# Substitutions in an antibody Fv modelled against a CHY-type domain-containing protein

The target was a CHY-type domain-containing protein from Saprolegniaceae.

Target sequence: MCKHILNVQVAFRAPCCKRWFDCTECHFEVSDHPILAAPEMAFACKQCKKCFRKILSNFTLDDTVCPHCDNNFAIPAVVPD

Starting Fv, with the heavy chain (HC) and light chain (LC) each numbered sequentially: VH: QVQLVQSGAEVKKPGSSVKVSCKASGGSFYEFGVSWVRQAPGQGLEWMGWIYTDVGNTNYAQKFQGRVIITADESSNTAYMELNSLKSEDTAVYYCAKTWDNFLYLLFGDDDISMSIWGQGTMVTVSS VL: DIVLTQTPLSLPVSLGDQASISCRSSQSLPKFFGEELLHWYLQKPGQSPKLLIYKVSNRASGVPDRFSGSGSGTDFTLKISRVEAEDLGVYFCSQLDNKLTITFGAGTKLELK

Predicted complex (target, then binder):
Amino acid sequence: MCKHILNVQVAFRAPCCKRWFDCTECHFEVSDHPILAAPEMAFACKQCKKCFRKILSNFTLDDTVCPHCDNNFAIPAVVPD
Amino acid sequence: QVQLVQSGAEVKKPGSSVKVSCKASGGSFYEFGVSWVRQAPGQGLEWMGWIYTDVGNTNYAQKFQGRVIITADESSNTAYMELNSLKSEDTAVYYCAKTWDNFLYLLFGDDDISMSIWGQGTMVTVSS
Amino acid sequence: DIVLTQTPLSLPVSLGDQASISCRSSQSLPKFFGEELLHWYLQKPGQSPKLLIYKVSNRASGVPDRFSGSGSGTDFTLKISRVEAEDLGVYFCSQLDNKLTITFGAGTKLELK
Repeated sequence: MCKHILNVQVAFRAPCCKRWFDCTECHFEVSDHPILAAPEMAFACKQCKKCFRKILSNFTLDDTVCPHCDNNFAIPAVVPD
Repeated sequence: QVQLVQSGAEVKKPGSSVKVSCKASGGSFYEFGVSWVRQAPGQGLEWMGWIYTDVGNTNYAQKFQGRVIITADESSNTAYMELNSLKSEDTAVYYCAKTWDNFLYLLFGDDDISMSIWGQGTMVTVSS
Repeated sequence: DIVLTQTPLSLPVSLGDQASISCRSSQSLPKFFGEELLHWYLQKPGQSPKLLIYKVSNRASGVPDRFSGSGSGTDFTLKISRVEAEDLGVYFCSQLDNKLTITFGAGTKLELK
């Protein structure tokens, strides 16, 4: 469970270390390298629990929705105090 | 702190091409995107395009599509903007600017999505 | 494409005046993580533009609190509560759309009367 964003809607598989993370800060806390994206990446929806891939080389701001359940990941973050 | 240093002023003839460089220090172009913006004398700012090499993504303003090529060389930590088929109207100062961090920061709302750091500008003069 | 219209194009002031600059978009700006991606830049004579305000109302590092931004939808405003000599120059609004394209307003020149 992510300690940085309490309402995180999606996890990603980091291409640089091939592990799953809930946010960029989660990766920063355990890694000795900067987080890196790739042209295509895998994600897991927190609502429906299904995995999906996105092609980031064609990314638009509308590409922040789960293709299976329409869950929107681009919502205002709820952060701890 | 990231800093962007651009190549020197150029004088070109109509019909030729120009390639302006933008070298980063204090960070890598692998870790952030770069925009190119120009300003003709006495005029406003005009966005030309950006590059983000990590995901293999470039985006060009429609006005420059087909004439502009934006590239980056990670080994020299330098971005380039090449403008072809130059006309007198292309006389301007050309700026590079840091756009945003990698796309994951964008996807998680961790970025202010602004051009926070600018190069010093490169004057390109196109005259017969 | 989204067009940004700035008014006025020239704003003559005396030092100590309050100044207000408008940026109006041709259509409602999309929200991303709940905020419009509308930014303000200041370009002083002979210098590169510098970020002043990001995402409507957030001051960039080192920007004095006499600068404030506000607005939503299609209408955005930059205010300077008390103009100082270092504030003179050209102010540009900009936006990032859904396709990650950037446009600028034409600029507002803040100058002494």

Every structure and binding outcome described here was computed, and none was measured.

## Round 1: HC Asn57→Lys

In silico, the HC Asn57→Lys variant's affinity declined relative to the starting design. Asn57, in CDR-H2, had rested against target Ser57 and hydrogen-bonded to its backbone. The variant could not be placed reliably, so a poor fit of the longer, charged lysine remained conjecture.

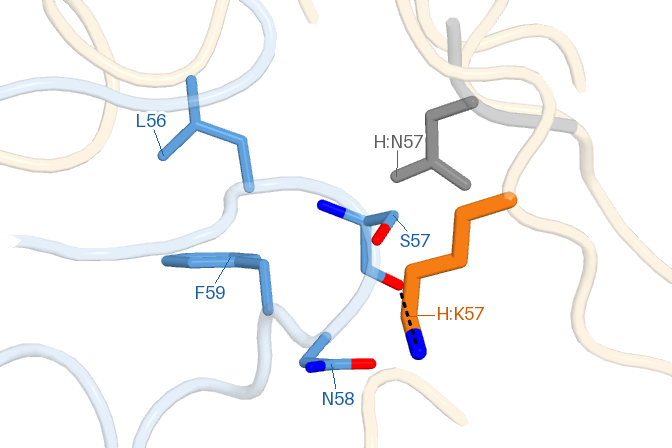
HC Asn57→Lys beside target Leu56 to Phe59, with the old side chain gray, the new one orange and target residues blue. In every panel, a dashed line is a polar contact in that particular model; a bond that most other predictions lack is treated as absent in the text.

## Round 2: LC Phe33→Arg

The LC Phe33→Arg variant was predicted to bind the target better and became the current lead. Arginine kept this CDR-L1 position's contacts with target Ala74 and Ile75, though not Phe73. HC Phe108 gained target Phe43 as HC Leu107 left it, and HC Asp110 lost its hydrogen bond to target Thr24. An aromatic ring was apparently dispensable, but the contacts did not explain the gain.

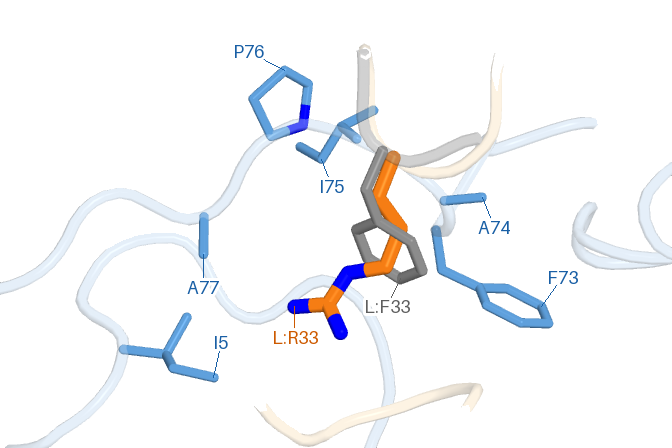
LC Phe33→Arg with target Ile5 and Phe73 to Ala77.

## Round 3: HC Asp54→Phe

As for HC Asp54→Phe, the binder ended up with weaker predicted binding. In the current lead, this CDR-H2 aspartate only grazed target Ala37, Ala38 and Pro39. Phenylalanine packed against Ala37, but the pose shifted, separating HC Val55 from target Ala38 and breaking the hydrogen bond from HC Asn102 to the target Ile35 backbone. The ring may have been too bulky to sit beside this loop.

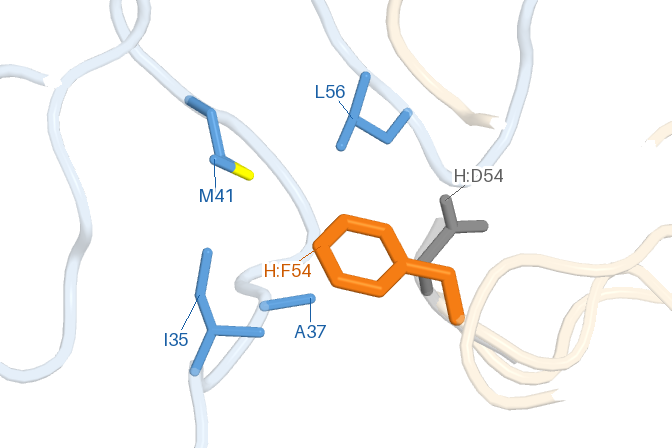
HC Asp54→Phe near target Ile35, Ala37, Met41 and Leu56, with the old binder laid onto the new pose.

## Round 4: HC Asn102→Asp and HC Tyr105→Ile

With HC Asn102→Asp and HC Tyr105→Ile, computed affinity fell far below that of the current lead. Both CDR-H3 residues had engaged target Ile35, the asparagine by a hydrogen bond to its backbone and the tyrosine by packing against it and Thr24. No dependable pose emerged, and this round could not separate the two effects.

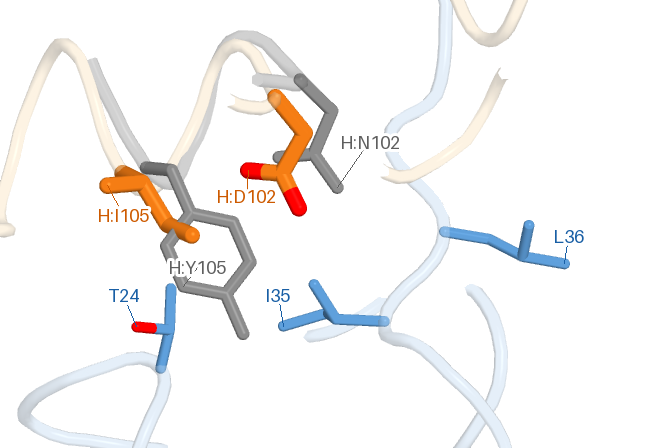
HC Asn102→Asp and HC Tyr105→Ile with target Thr24, Ile35 and Leu36.

## Round 5: HC Phe103→Met and LC Gly34→Trp

The variant carrying HC Phe103→Met and LC Gly34→Trp was predicted to bind worse. In CDR-H3, Phe103 had packed against target Leu56 and Phe59, which methionine merely brushed. In CDR-L1, tryptophan turned a marginal contact with target Pro76 into packing. Losing a ring from the hydrophobic patch plausibly outweighed that gain, although neither substitution was tested alone.

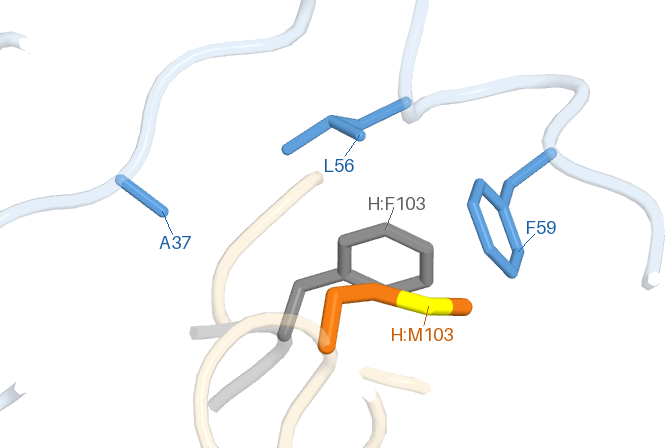
HC Phe103→Met with target Ala37, Leu56 and Phe59.

## Round 6: HC Asp54→Met and HC Phe108→Tyr

Combining HC Asp54→Met with HC Phe108→Tyr left the binder with much weaker modelled binding. Methionine packed against target Ala37, while position 108 in CDR-H3 exchanged target Val10, Phe12 and Phe43 for Ile5 and Cys23. The pose moved, giving HC Leu106 and Leu107 new contacts but costing HC Asn57 and Asn102 their hydrogen bonds to the target backbone. As in round 3, a larger hydrophobic residue at position 54 coincided with HC Val55 leaving target Ala38.

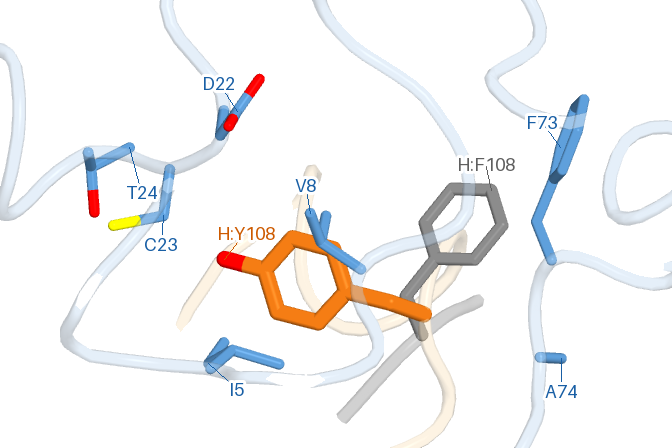
HC Phe108→Tyr near target Ile5, Val8, Asp22 to Thr24, Phe73 and Ala74, with the old binder laid onto the new pose.

## Round 7: HC Phe108→Tyr

In silico, HC Phe108→Tyr alone improved affinity over the current lead, and it was carried forward. Tyrosine kept target Val10 and Phe12, reached Ile5, Val8, Asp22, Cys23 and Thr24, and hydrogen-bonded to the Val10 backbone. HC Phe103 took over target Phe43, and HC Tyr52 gained target Phe59, although the hydrogen bonds of HC Asn57 and Asn102 lapsed.

The hydroxyl probably anchored the ring in this largely hydrophobic site by pairing with a backbone polar group. That bond was absent in round 6, suggesting that Met54 had prevented the tyrosine from seating.

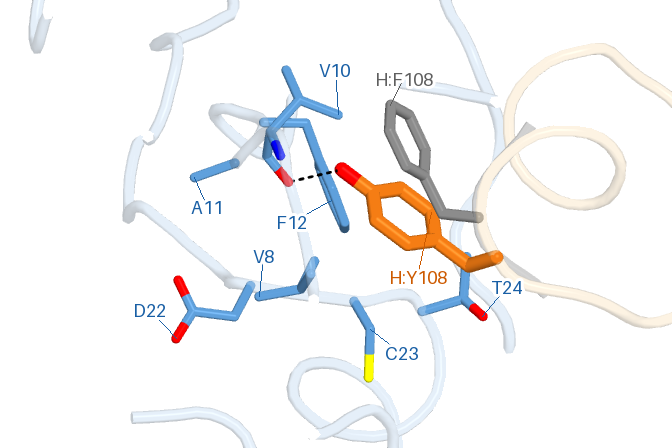
HC Phe108→Tyr with target Val8, Val10 to Phe12 and Asp22 to Thr24.

## Round 8: HC Ile113→Tyr and LC Gly34→Phe

The HC Ile113→Tyr and LC Gly34→Phe variant was expected to bind less well. Ile113, in CDR-H3, had skimmed target Leu61, whereas tyrosine found no stable partner, and phenylalanine approached target Pro76 as loosely as glycine had. In a shifted pose, HC Asn57 moved from target Ser57 to Leu56, and HC Leu106 replaced Tyr52 against target Phe59. The added rings apparently disturbed the interface without contributing packing of their own.

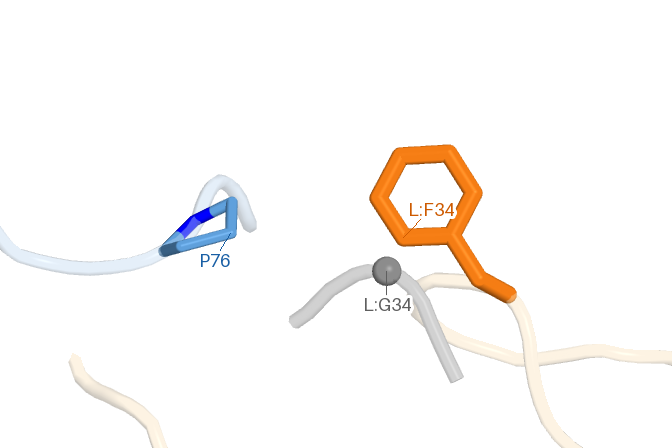
LC Gly34→Phe beside target Pro76.

## Round 9: HC Asn102→Asp

As for HC Asn102→Asp alone, predicted binding ended up weaker. Neither residue held a steady target contact in this background. HC Leu104 gained target Thr24, while HC Tyr52 lost target Phe59. The added negative charge may have unsettled CDR-H3, but direct contacts offered no explanation.

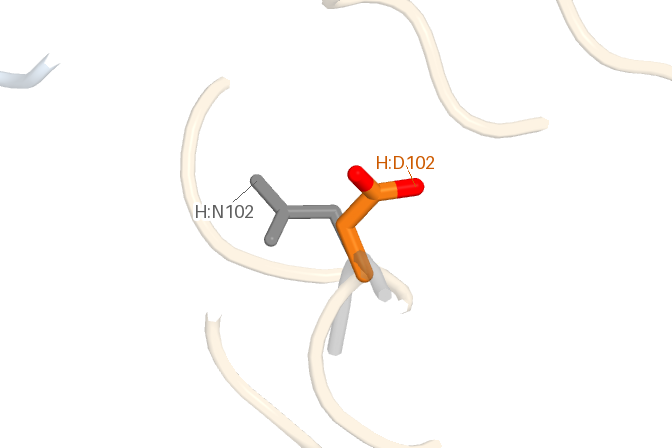
HC Asn102→Asp, with no target residue close enough to be drawn.

## Round 10: HC Tyr105→Ile

Computed affinity dropped sharply with HC Tyr105→Ile. Tyrosine had packed against target Thr24 and Ile35, whereas isoleucine made no lasting contact. The pose shifted, and neighbouring HC Leu104 also lost target Ile35. The shorter, branched side chain probably lacked the ring's reach. Each substitution from round 4 had thus been unfavorable alone, this one more so.

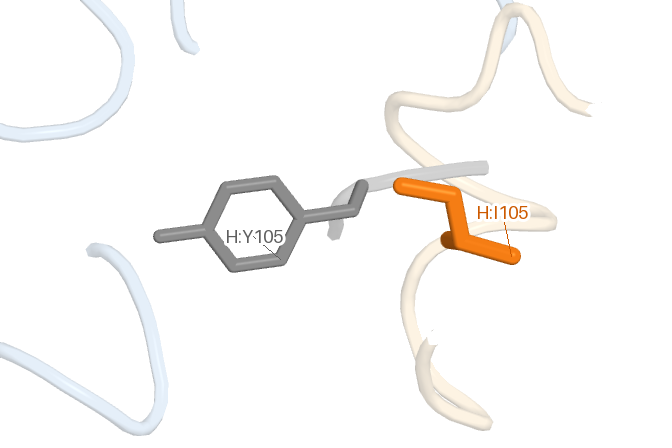
HC Tyr105→Ile, with the old binder laid onto the new pose and no target residue close enough to be drawn.

## Round 11: HC Tyr52→Phe

The HC Tyr52→Phe variant was predicted to bind far worse. This CDR-H2 tyrosine had packed against target Phe59, but phenylalanine held no steady contact. HC Leu104 also lost target Ala37, and LC Arg33 lost a backbone-to-backbone hydrogen bond with target Ala74. The hydroxyl may have helped position the ring, although it had no evident polar partner on the target to explain so large an effect.

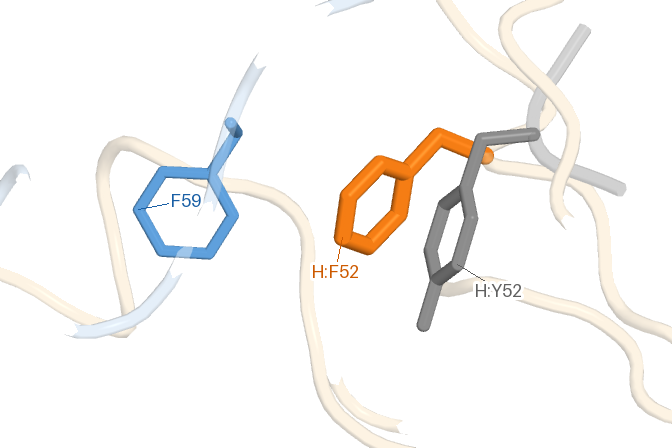
HC Tyr52→Phe beside target Phe59.

## Round 12: HC Leu104→Thr

With HC Leu104→Thr, the binder ended up with far weaker modelled binding. This CDR-H3 leucine had sat among target Ile35, Ala37, Met41 and Phe43. A smaller, polar threonine would be expected to fill that hydrophobic site poorly, though the variant gave no trustworthy pose in which to check this.

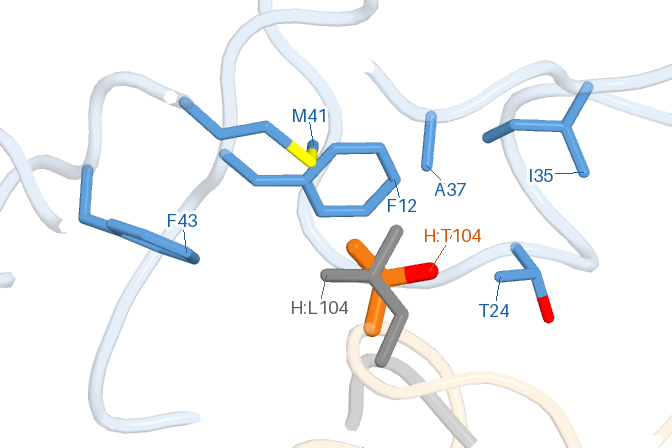
HC Leu104→Thr with target Phe12, Thr24, Ile35, Ala37, Met41 and Phe43.

## Round 13: HC Thr53→Leu and LC Asn98→Lys

In silico, HC Thr53→Leu with LC Asn98→Lys raised affinity, and both entered the current lead. In CDR-L3, lysine preserved the backbone-to-backbone hydrogen bond with target Leu61 and replaced asparagine's hydrogen bond to target Asp62 with a salt bridge. Position 53, in CDR-H2, had no stable target contact before or after, and HC Val55 lost target Pro39. Charge pairing was a plausible source of the gain, but neither substitution was isolated.

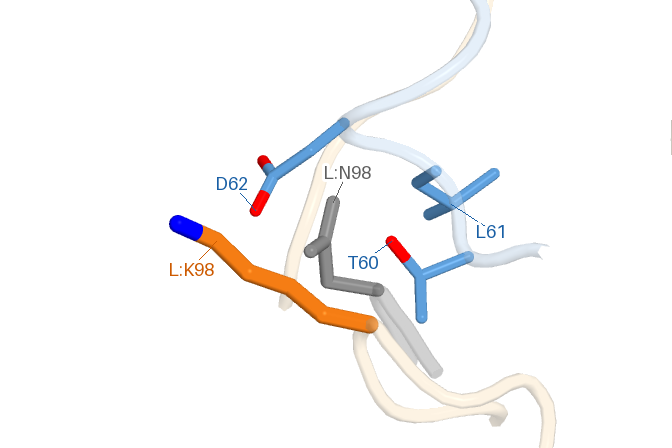
LC Asn98→Lys with target Thr60, Leu61 and Asp62.

## Round 14: HC Asn57→Lys and HC Asn102→Asp

The HC Asn57→Lys and HC Asn102→Asp variant was predicted to bind much worse. Lysine kept target Ser57 but traded Phe59 for Asn58, while aspartate came only loosely against target Ala37. HC Tyr52 also left target Phe59, and HC Val55 left target Ala38. Each substitution had been unfavorable alone in an earlier background, so their costs may have combined.

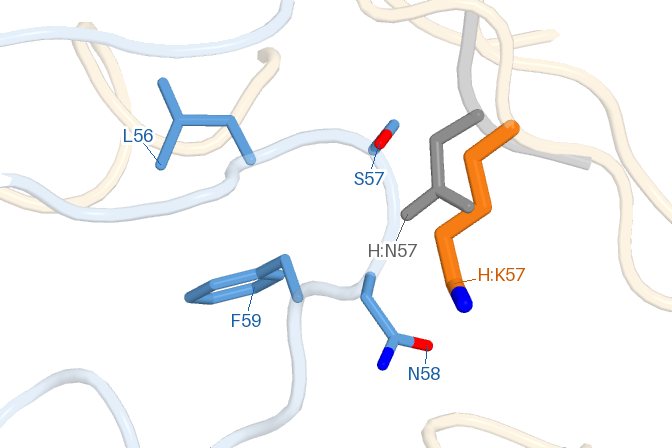
HC Asn57→Lys with target Leu56, Ser57, Asn58 and Phe59.

## Round 15: HC Asn57→Lys and LC Phe32→Leu

As for HC Asn57→Lys with LC Phe32→Leu, predicted binding ended up weaker. Lysine packed against target Ser57 and hydrogen-bonded to its backbone, but both it and HC Tyr52 again missed target Phe59. In CDR-L1, Phe32 had packed against target Ala74, whereas leucine only grazed Ala74 and Leu61. The new hydrogen bond seemingly could not offset the lost packing, and the leucine's share remained unknown.

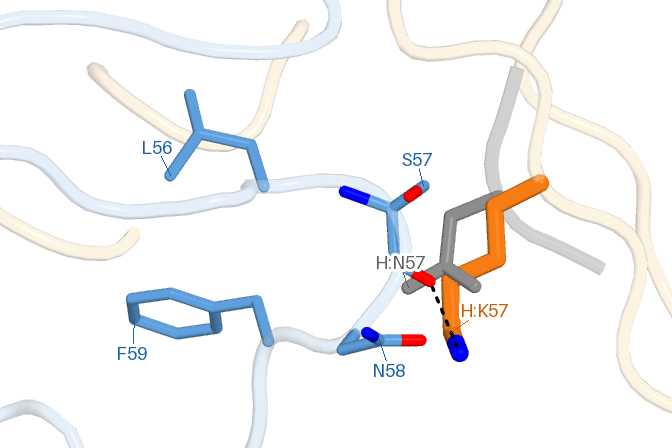
HC Asn57→Lys beside the target segment from Leu56 to Phe59.

## Round 16: HC Tyr108→Phe and LC Leu29→Val

With HC Tyr108→Phe and LC Leu29→Val, computed affinity declined relative to the current lead. Phenylalanine kept target Val10 and Phe12 and regained Phe43, but gave up Ile5, Val8, Asp22, Cys23 and the hydrogen bond to the Val10 backbone. Position 29, in CDR-L1, made no steady target contact in either form. The result mirrored round 7 and supported a role for the hydroxyl, although the valine may have contributed.

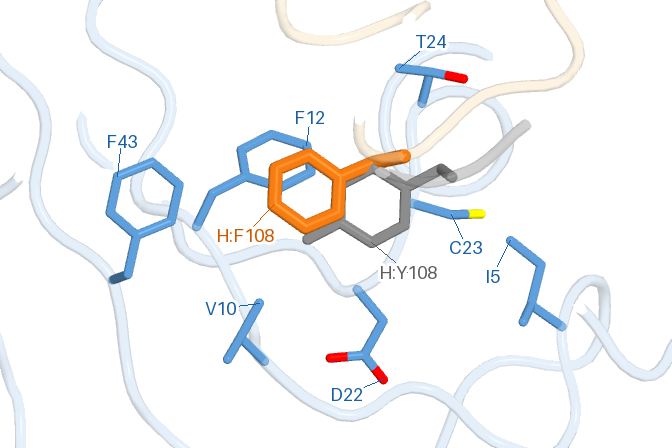
HC Tyr108→Phe with target Ile5, Val10, Phe12, Asp22 to Thr24 and Phe43.

## The resulting design

The best design overall came from round 13 and carried HC Thr53→Leu, HC Phe108→Tyr, LC Phe33→Arg and LC Asn98→Lys. It was predicted to bind far better than the starting Fv, with moderate confidence in the modelled interface.

Final sequence: VH: QVQLVQSGAEVKKPGSSVKVSCKASGGSFYEFGVSWVRQAPGQGLEWMGWIYLDVGNTNYAQKFQGRVIITADESSNTAYMELNSLKSEDTAVYYCAKTWDNFLYLLYGDDDISMSIWGQGTMVTVSS VL: DIVLTQTPLSLPVSLGDQASISCRSSQSLPKFRGEELLHWYLQKPGQSPKLLIYKVSNRASGVPDRFSGSGSGTDFTLKISRVEAEDLGVYFCSQLDKKLTITFGAGTKLELK

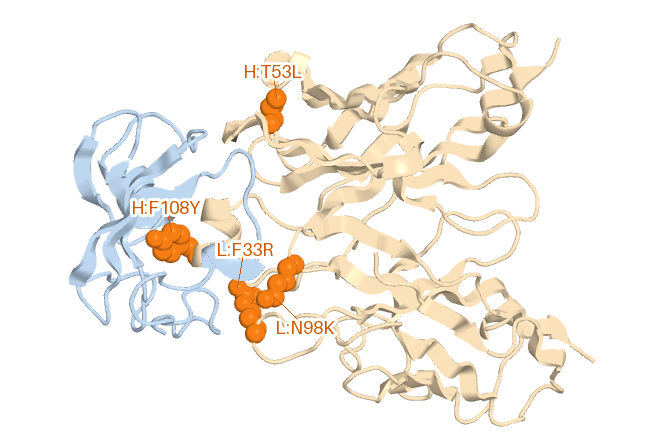
The whole final complex, with the target pale blue, the binder pale orange and side chains that differ from the start as orange spheres.

## What the predictions favored against this target

The predictions favored an interface carried by hydrophobic and aromatic residues of CDR-H3. HC position 104 preferred leucine in the site formed by target Phe12, Ile35, Ala37, Met41 and Phe43. Tyrosine suited HC 105, over target Thr24 and Ile35, and HC 108, where it combined packing with a hydrogen bond to the target Val10 backbone. Around target Phe59, the models favored HC Tyr52 and Asn57 and, less certainly, HC Phe103.

The light chain accommodated positive charge, with Arg33 beside target Ala74 and Lys98 paired with target Asp62, although the lysine was only tested together with HC Leu53.

The predictions argued against smaller residues at HC 104 and 105, removal of either hydroxyl at HC 52 or 108, bulky hydrophobic residues at HC 54, lysine at HC 57 and aspartate at HC 102. Aromatic residues at LC 34 and HC 113 appeared only in paired substitutions that fared worse. A new contact at the rim was generally not enough when established packing was lost elsewhere.